# Reshaping a minibinder against a Pcc1-like subunit

An arginine projects from a helix near the start of the target chain, offering both a positive charge to pair with and a long stem to pack against. The target is the Pcc1-like subunit of the KEOPS complex from Haloferacaceae, and its partner here is a 93-residue minibinder. All structures and binding outcomes below are computed predictions, not measurements.

Target sequence: MYLSHPVRRMRDDPLDDEVAELRVEPADDDARAALETRVESLGGSLERELRFGGVVVSLAESAVTDLCELDGIERIETVDTLGY

Starting binder: MKFKSEDELRRFFIKKEDKVYDELEKRKGIEFDDDDEDLFLKYEDAIRELIKKIFSEISEFFREELKRGNSKKYERFYKKIRIFRLFAEIILR

The two are predicted to dock like this:
Amino acid sequence: MYLSHPVRRMRDDPLDDEVAELRVEPADDDARAALETRVESLGGSLERELRFGGVVVSLAESAVTDLCELDGIERIETVDTLGY
Amino acid sequence: MKFKSEDELRRFFIKKEDKVYDELEKRKGIEFDDDDEDLFLKYEDAIRELIKKIFSEISEFFREELKRGNSKKYERFYKKIRIFRLFAEIILR
């Protein structure tokens, strides 16, 4: 699993009251379903779907550690301000 | 720029460092290890450009805090935020 540096910072030292917007790449459809369920259980939202199975999610920085514990995730990175 | 608390200043620096890493990863195609201590050596010019961009926003406040000896107040994010070690060296020179 690759984590971008800001995601590693959020995992290890989250800022209270901050929301992360993340691009997440599950390895398969089962991992994607688990991802979506976990994001909702953490109080986050599925913001949009990307081609080839990636998703953009939003959740509290304090929840990022729990997100990183999922099986079957290949990549988690922050979405830049350009987003496209 | 003025900060109302140490926490507000800490959050500001942390978010600026996040943006530096995002730019390096997305513009230069770099994937970082947790222990990449040579980041500043490899990308010094890009880091200096970004530091100059944020320098005017915080330089007066930061310079005064360092002159007052308040560097220990901010030591935690200094040690963990490599970009701002270089920033502090530029200001203190």

That arginine is target Arg9. From the binder's first helix, Asp18 forms a salt bridge with it, while Ile14 rests against it and target Leu15. Each step makes substitutions in the current lead, the best binder so far, beginning with the starting design.

## Step 1: Histidine in place of Arg11, tryptophan in place of Glu25

The predicted verdict on this pair is a loss. In the lead, binder Arg11 touches target Leu15, hydrogen-bonds to the Asp16 backbone and pairs with Glu18. Binder Glu25 hydrogen-bonds to target Tyr2 and the His5 backbone. The variant has no reliable placement, and either substitution could be responsible.

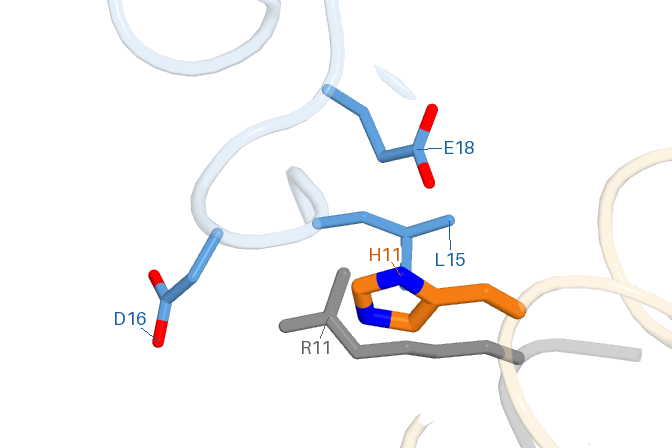
Histidine (orange) replaces binder Arg11 (gray), with target Leu15, Asp16 and Glu18 in blue. In every panel, a dashed line is a polar contact in that particular model; a bond that most other predictions lack is treated as absent in the text.

## Step 2: Asparagine in place of Asp18

As long as it carries Asn18, the binder is expected to underperform the current lead. Binder Asp18 lies against target Pro6 and pairs with target Arg9. Asparagine keeps the size but drops the charge, and the binding mode becomes uncertain, suggesting that the salt bridge matters.

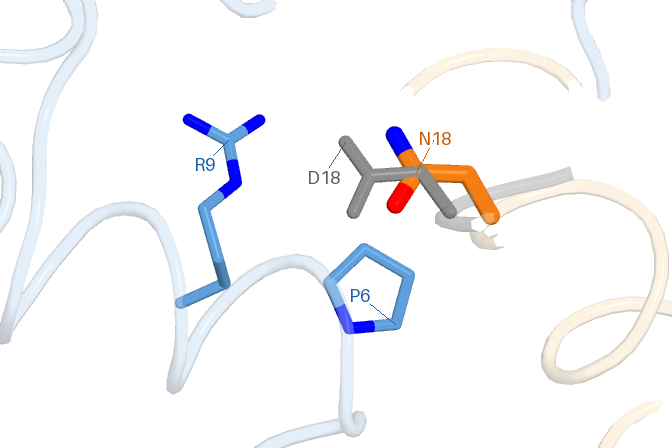
Asparagine replaces binder Asp18 beside target Pro6 and Arg9.

## Step 3: Asparagine in place of Tyr21

As a variant of the current lead, the Asn21 design is predicted to bind about equally well. Tyrosine covers target His5 and Pro6, whereas asparagine reaches only His5. The binder shifts, losing its Arg10 salt bridge to target Asp13 but bringing its Glu23 against target Thr81 and Leu82, which may compensate. Tyr21 stays.

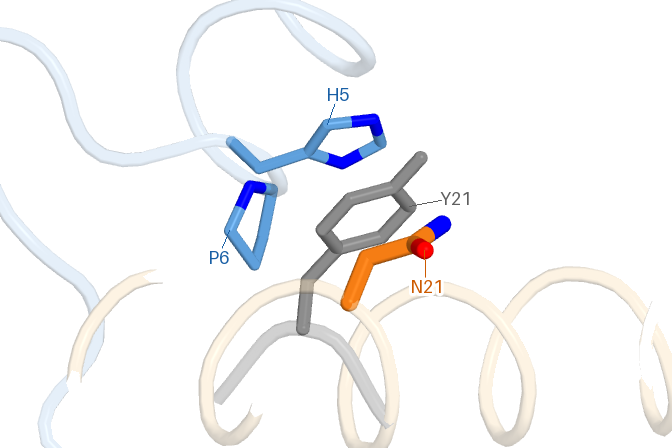
Asparagine replaces binder Tyr21 beside target His5 and Pro6.

## Step 4: Threonine in place of Phe32

For Thr32, the computed verdict is neutral. This binder loop position loses its backbone hydrogen bond to target Arg8. As the binder shifts, its Asp22 meets target Pro6 and its Glu25 settles against target His5, perhaps offsetting the loss. The lead keeps Phe32.

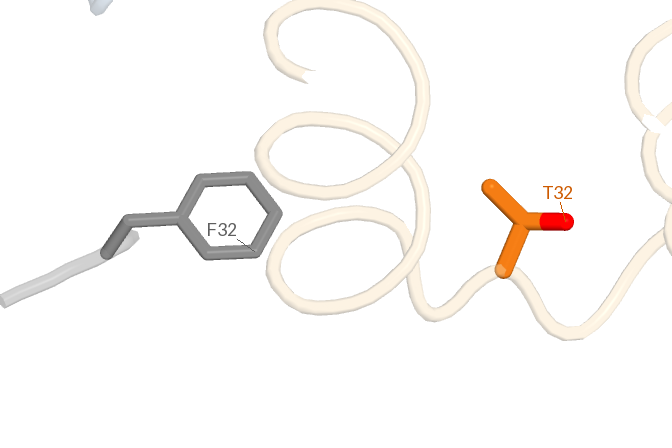
Threonine replaces binder Phe32, with the old binder overlaid on the new pose.

## Step 5: Leucine in place of Asp22

With Leu22 included, the binder is predicted to fall short of the current lead. Binder Asp22 hydrogen-bonds to target Thr78, and the variant finds no dependable position. Leucine cannot make that bond, but the trouble may instead be its greasy bulk beside a largely polar stretch of target.

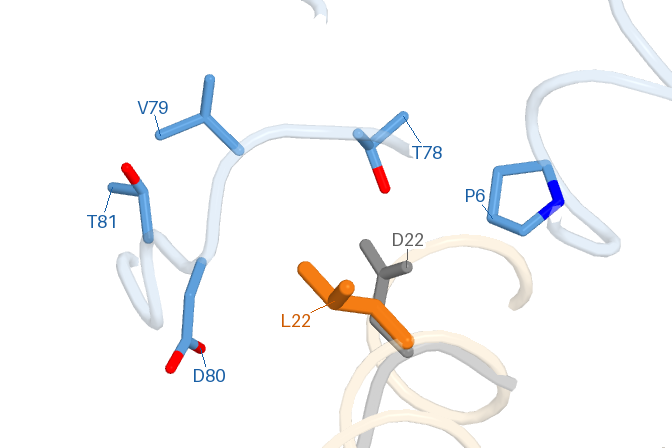
Leucine replaces binder Asp22 near target Pro6, Thr78, Asp80 and Thr81.

## Step 6: Glycine in place of Lys15

The Gly15 variant is modelled as a weaker binder than the current lead. Binder Lys15 lies along target Leu15 and pairs with target Glu61, despite the like charge of nearby Arg9. Glycine offers neither contact and tends to loosen helices, either of which could explain why no clear complex emerges.

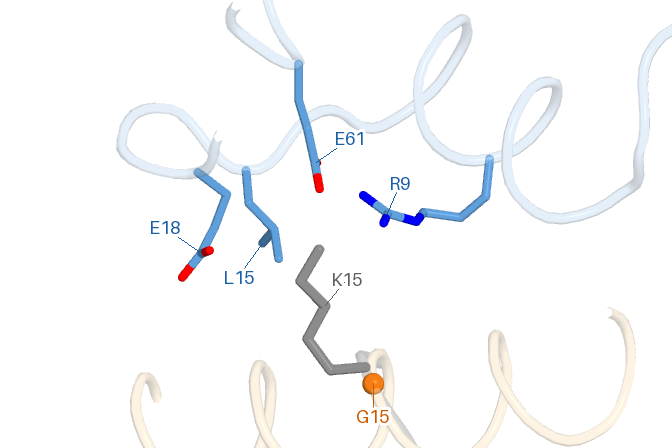
Glycine replaces binder Lys15 near target Arg9, Leu15, Glu18 and Glu61.

## Step 7: Methionine in place of Lys15, threonine in place of Ile30

Assessed together, these bring a predicted loss. Methionine could preserve packing against target Leu15 but cannot pair with target Glu61, while binder Ile30 only grazes target Tyr2. The missing charge is a plausible cause, though the variant's placement is uncertain and neither substitution is tested alone.

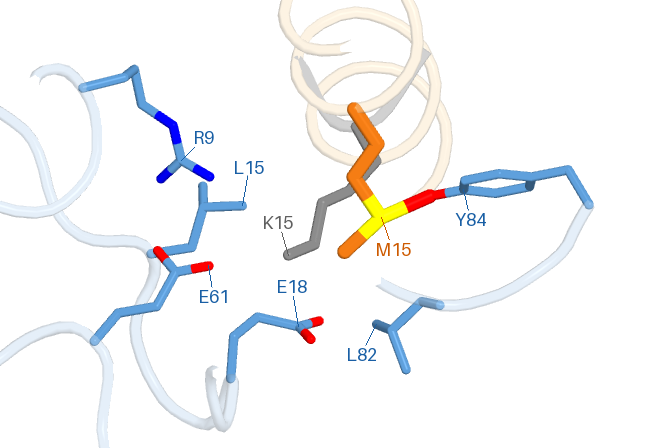
Methionine replaces binder Lys15, shown with target Arg9, Leu15, Glu18 and Glu61.

## Step 8: Aspartate in place of Tyr21

As long as Asp21 is present, the binder is expected to trail the current lead. The ring that covers target His5 and Pro6 is gone, and no convincing arrangement appears. Since the similarly sized asparagine is tolerated, negative charge is the likelier problem, perhaps because binder Asp18, Asp22 and Glu25 already make this helix face acidic.

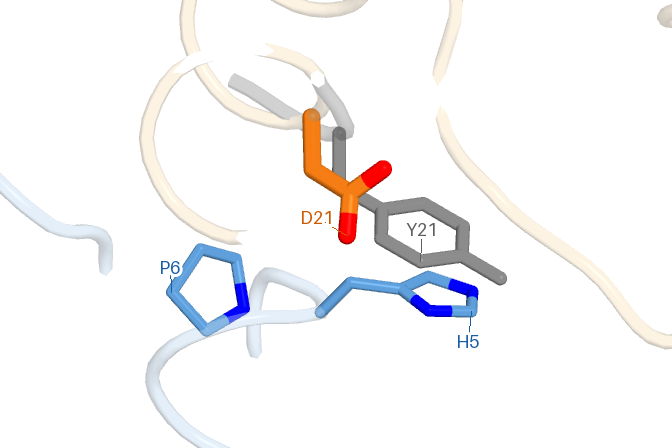
Aspartate replaces binder Tyr21 beside target His5 and Pro6.

## Step 9: Methionine in place of Phe13

The Met13 variant is a stronger predicted binder and becomes the current lead. Neither side chain makes lasting contact with the target, so the effect is presumably indirect, perhaps through how the first helix sits. Binder Glu25 gains packing against target His5 and a salt bridge to target Arg8, but releases target Tyr2. Binder Asp22 trades its bond with target Thr78 for contact with Pro6, and binder Arg10 parts from target Asp13.

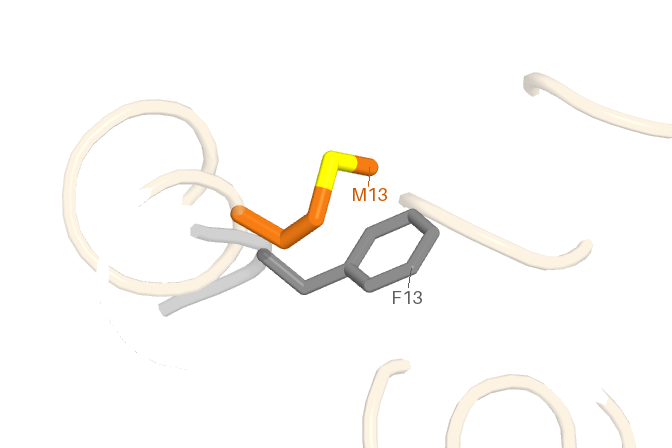
Methionine replaces binder Phe13, with no target residue close enough to show.

## Step 10: Valine in place of Asp18

The computed verdict on Val18 is a large loss. Valine might touch target Pro6, but it cannot pair with target Arg9, and the binder cannot be placed with confidence. Both a polar and a nonpolar uncharged replacement now fare worse, strengthening the case for a negative charge here.

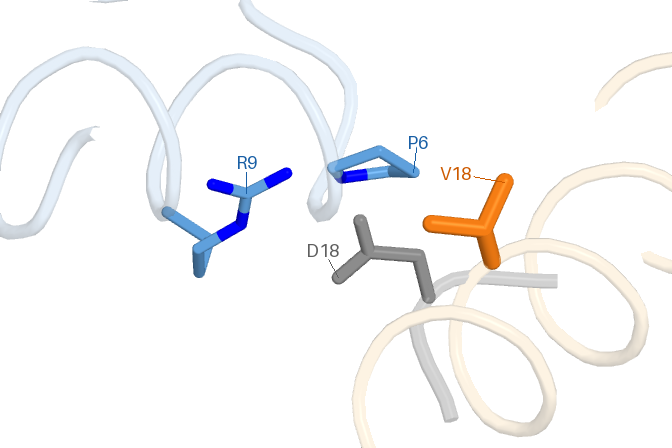
Valine replaces binder Asp18 beside target Pro6 and Arg9.

## Step 11: Phenylalanine in place of Tyr21

With Phe21 included, the binder is predicted to outbind the current lead, and it takes over. The ring still rests on target His5, so the tyrosine hydroxyl appears dispensable. Elsewhere, binder Glu25 recovers its hydrogen bond to target Tyr2, and binder Glu31 settles against target Arg8. A plain ring may let these neighbours seat better.

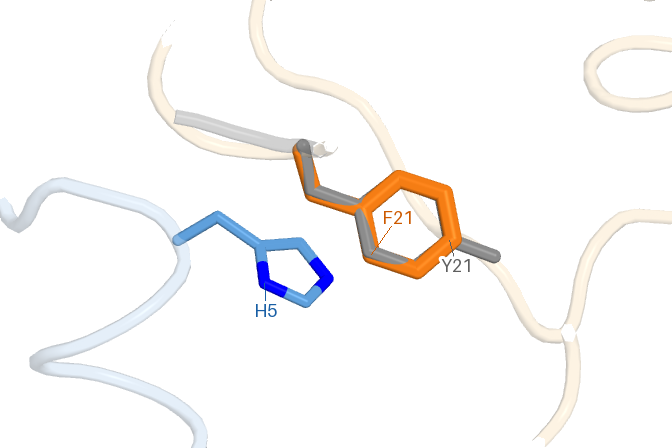
Phenylalanine replaces binder Tyr21 beside target His5.

## Step 12: Valine in place of Ile14, alanine in place of Asp22

This double variant is modelled as a much weaker binder than the current lead. Valine still touches target Arg9 and Leu15, while alanine only brushes target Pro6 and Thr78. Some new packing appears, but binder Glu25 and Glu31 both lose hold of target Arg8. Shortening two side chains may reseat the helix, though their separate effects are unknown.

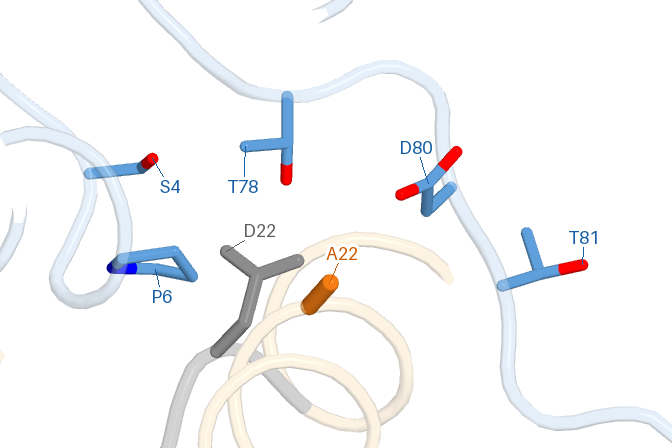
Alanine replaces binder Asp22 near target Ser4, Pro6, Thr78, Asp80 and Thr81.

## Step 13: Tyrosine in place of Lys80

For Tyr80, the predicted verdict is a heavy loss. Binder Lys80 sits on the third helix without a stable target contact, yet the variant has no trustworthy placement. The contacts do not explain this result.

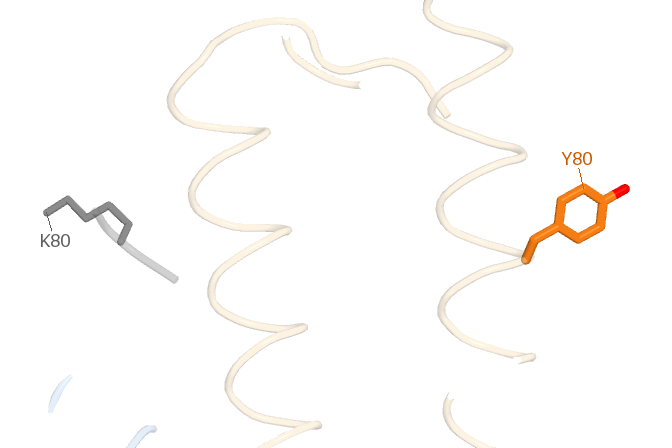
Tyrosine replaces binder Lys80, with the variant overlaid on the earlier design's pose.

## Step 14: Isoleucine in place of Lys53

As long as it carries Ile53, the binder is expected to lag far behind the current lead. Neither residue at this second-helix position steadily touches the target. Still, the binder loses hydrogen bonds from Glu25, Phe32 and Asp34 to target Tyr2, Arg8 and His5, respectively, while its gains include a salt bridge from Lys26 to target Glu77. How the substitution causes this is unclear.

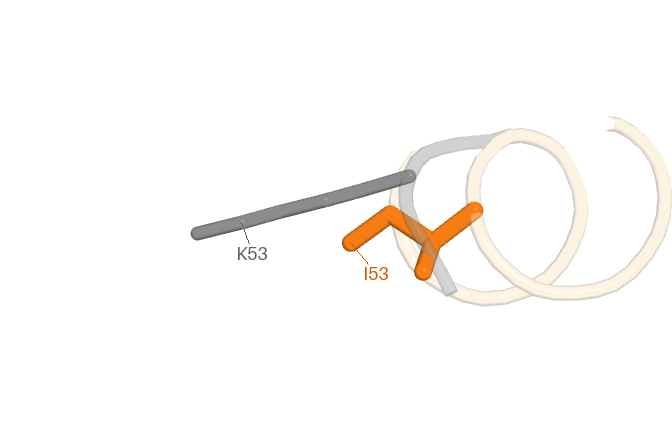
Isoleucine replaces binder Lys53, with the old binder overlaid on the new pose.

## Step 15: Alanine in place of Glu23

As a variant of the current lead, the Ala23 design is a far weaker predicted binder. Binder Glu23 only skims target Leu82, yet without it no well-defined complex emerges. So slight a contact does not account for so large a loss.

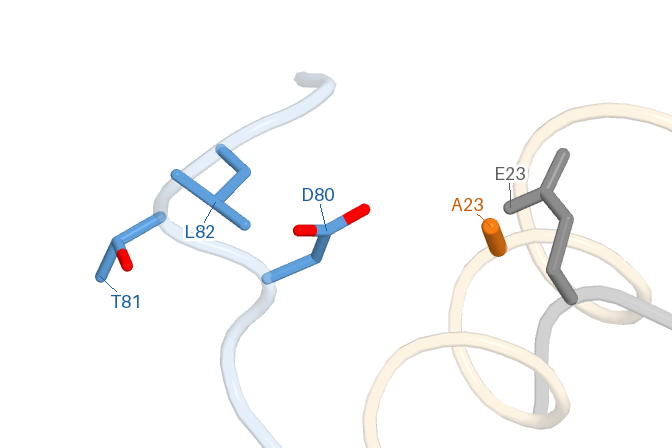
Alanine replaces binder Glu23 near target Asp80, Thr81 and Leu82.

## Step 16: Methionine in place of Arg10, alanine in place of Asp22

The computed verdict on this pair is a gain, and both enter the current lead. Binder position 10 has no persistent target contact before or after, and alanine keeps aspartate's packing against target Pro6. Binder Arg11 loses its bond to the target Asp16 backbone but lies against target Glu18, and binder Lys15 gains packing with target Leu15.

Neither substitution can be credited alone. Alanine's presence in this design does cast suspicion on Val14 in step 12, without proving it responsible.

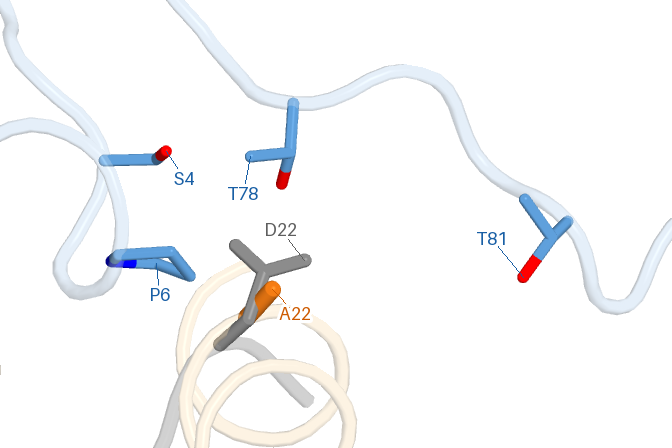
Alanine replaces binder Asp22 near target Ser4, Pro6, Thr78 and Thr81.

## Step 17: Lysine in place of Arg76

With Lys76 included, the binder is expected to track the current lead closely. The swap preserves a positive charge on the third helix, where neither side chain holds the target, which probably explains its small effect. Arg76 stays.

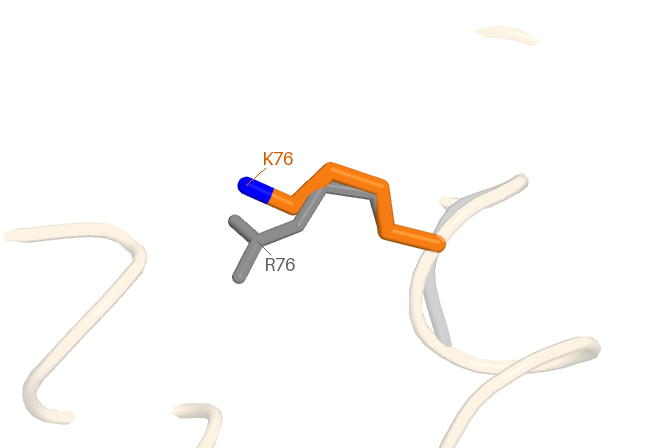
Lysine replaces binder Arg76, with no target residue close enough to show.

## Step 18: Isoleucine in place of Lys53, alongside Met10 and Ala22

On this background, the Ile53 variant is predicted to bind far more weakly than the current lead. Unlike lysine, isoleucine reaches target Tyr84, and binder Lys19 and Glu23 gain contacts with target Leu82 and Thr81. However, binder Asp18 and Ala22 lose their packing against target Arg9 and Pro6. Contacts near the target's tail seem a poor exchange for those on its helix.

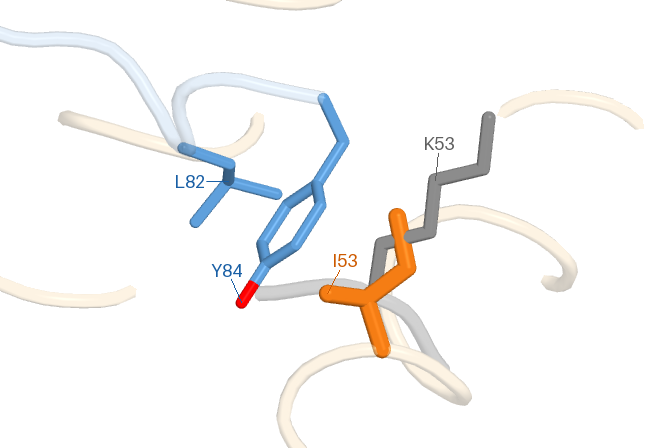
Isoleucine replaces binder Lys53 near target Leu82 and Tyr84.

## The resulting design

The best design comes from step 16 and carries Met10, Met13, Phe21 and Ala22. It is predicted to bind far better than the starting binder, with a confidently modelled interface.

Final binder: MKFKSEDELMRFMIKKEDKVFAELEKRKGIEFDDDDEDLFLKYEDAIRELIKKIFSEISEFFREELKRGNSKKYERFYKKIRIFRLFAEIILR

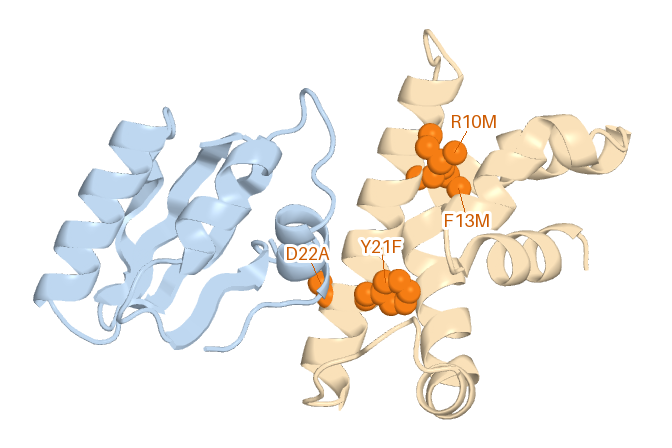
The final complex shows the target in pale blue, the binder in pale orange and the substituted side chains as orange spheres.

## What this target wants from a binder

The predictions favor a helix that combines charge pairing with close packing. The best-supported feature is an acidic side chain at binder position 18, facing target Arg9. Long, positive side chains at binder positions 11 and 15 pair with target Glu18 and Glu61, and join binder Ile14 in covering target Leu15.

Farther along, the favored binder sets an uncharged ring at position 21 against target His5 and a small residue at 22 against target Pro6. Its Glu25 links target Tyr2, His5 and Arg8, and its Lys26 pairs with target Asp80. Methionine at binder position 13 appears to help indirectly.

The predictions disfavor neutralizing binder Asp18, stripping Lys15 of its side chain, or placing aspartate at 21 or leucine at 22. They also favor keeping binder Glu23, Lys53 and Lys80, where the replacements tried are very costly even though the original side chains have little or no contact with the target.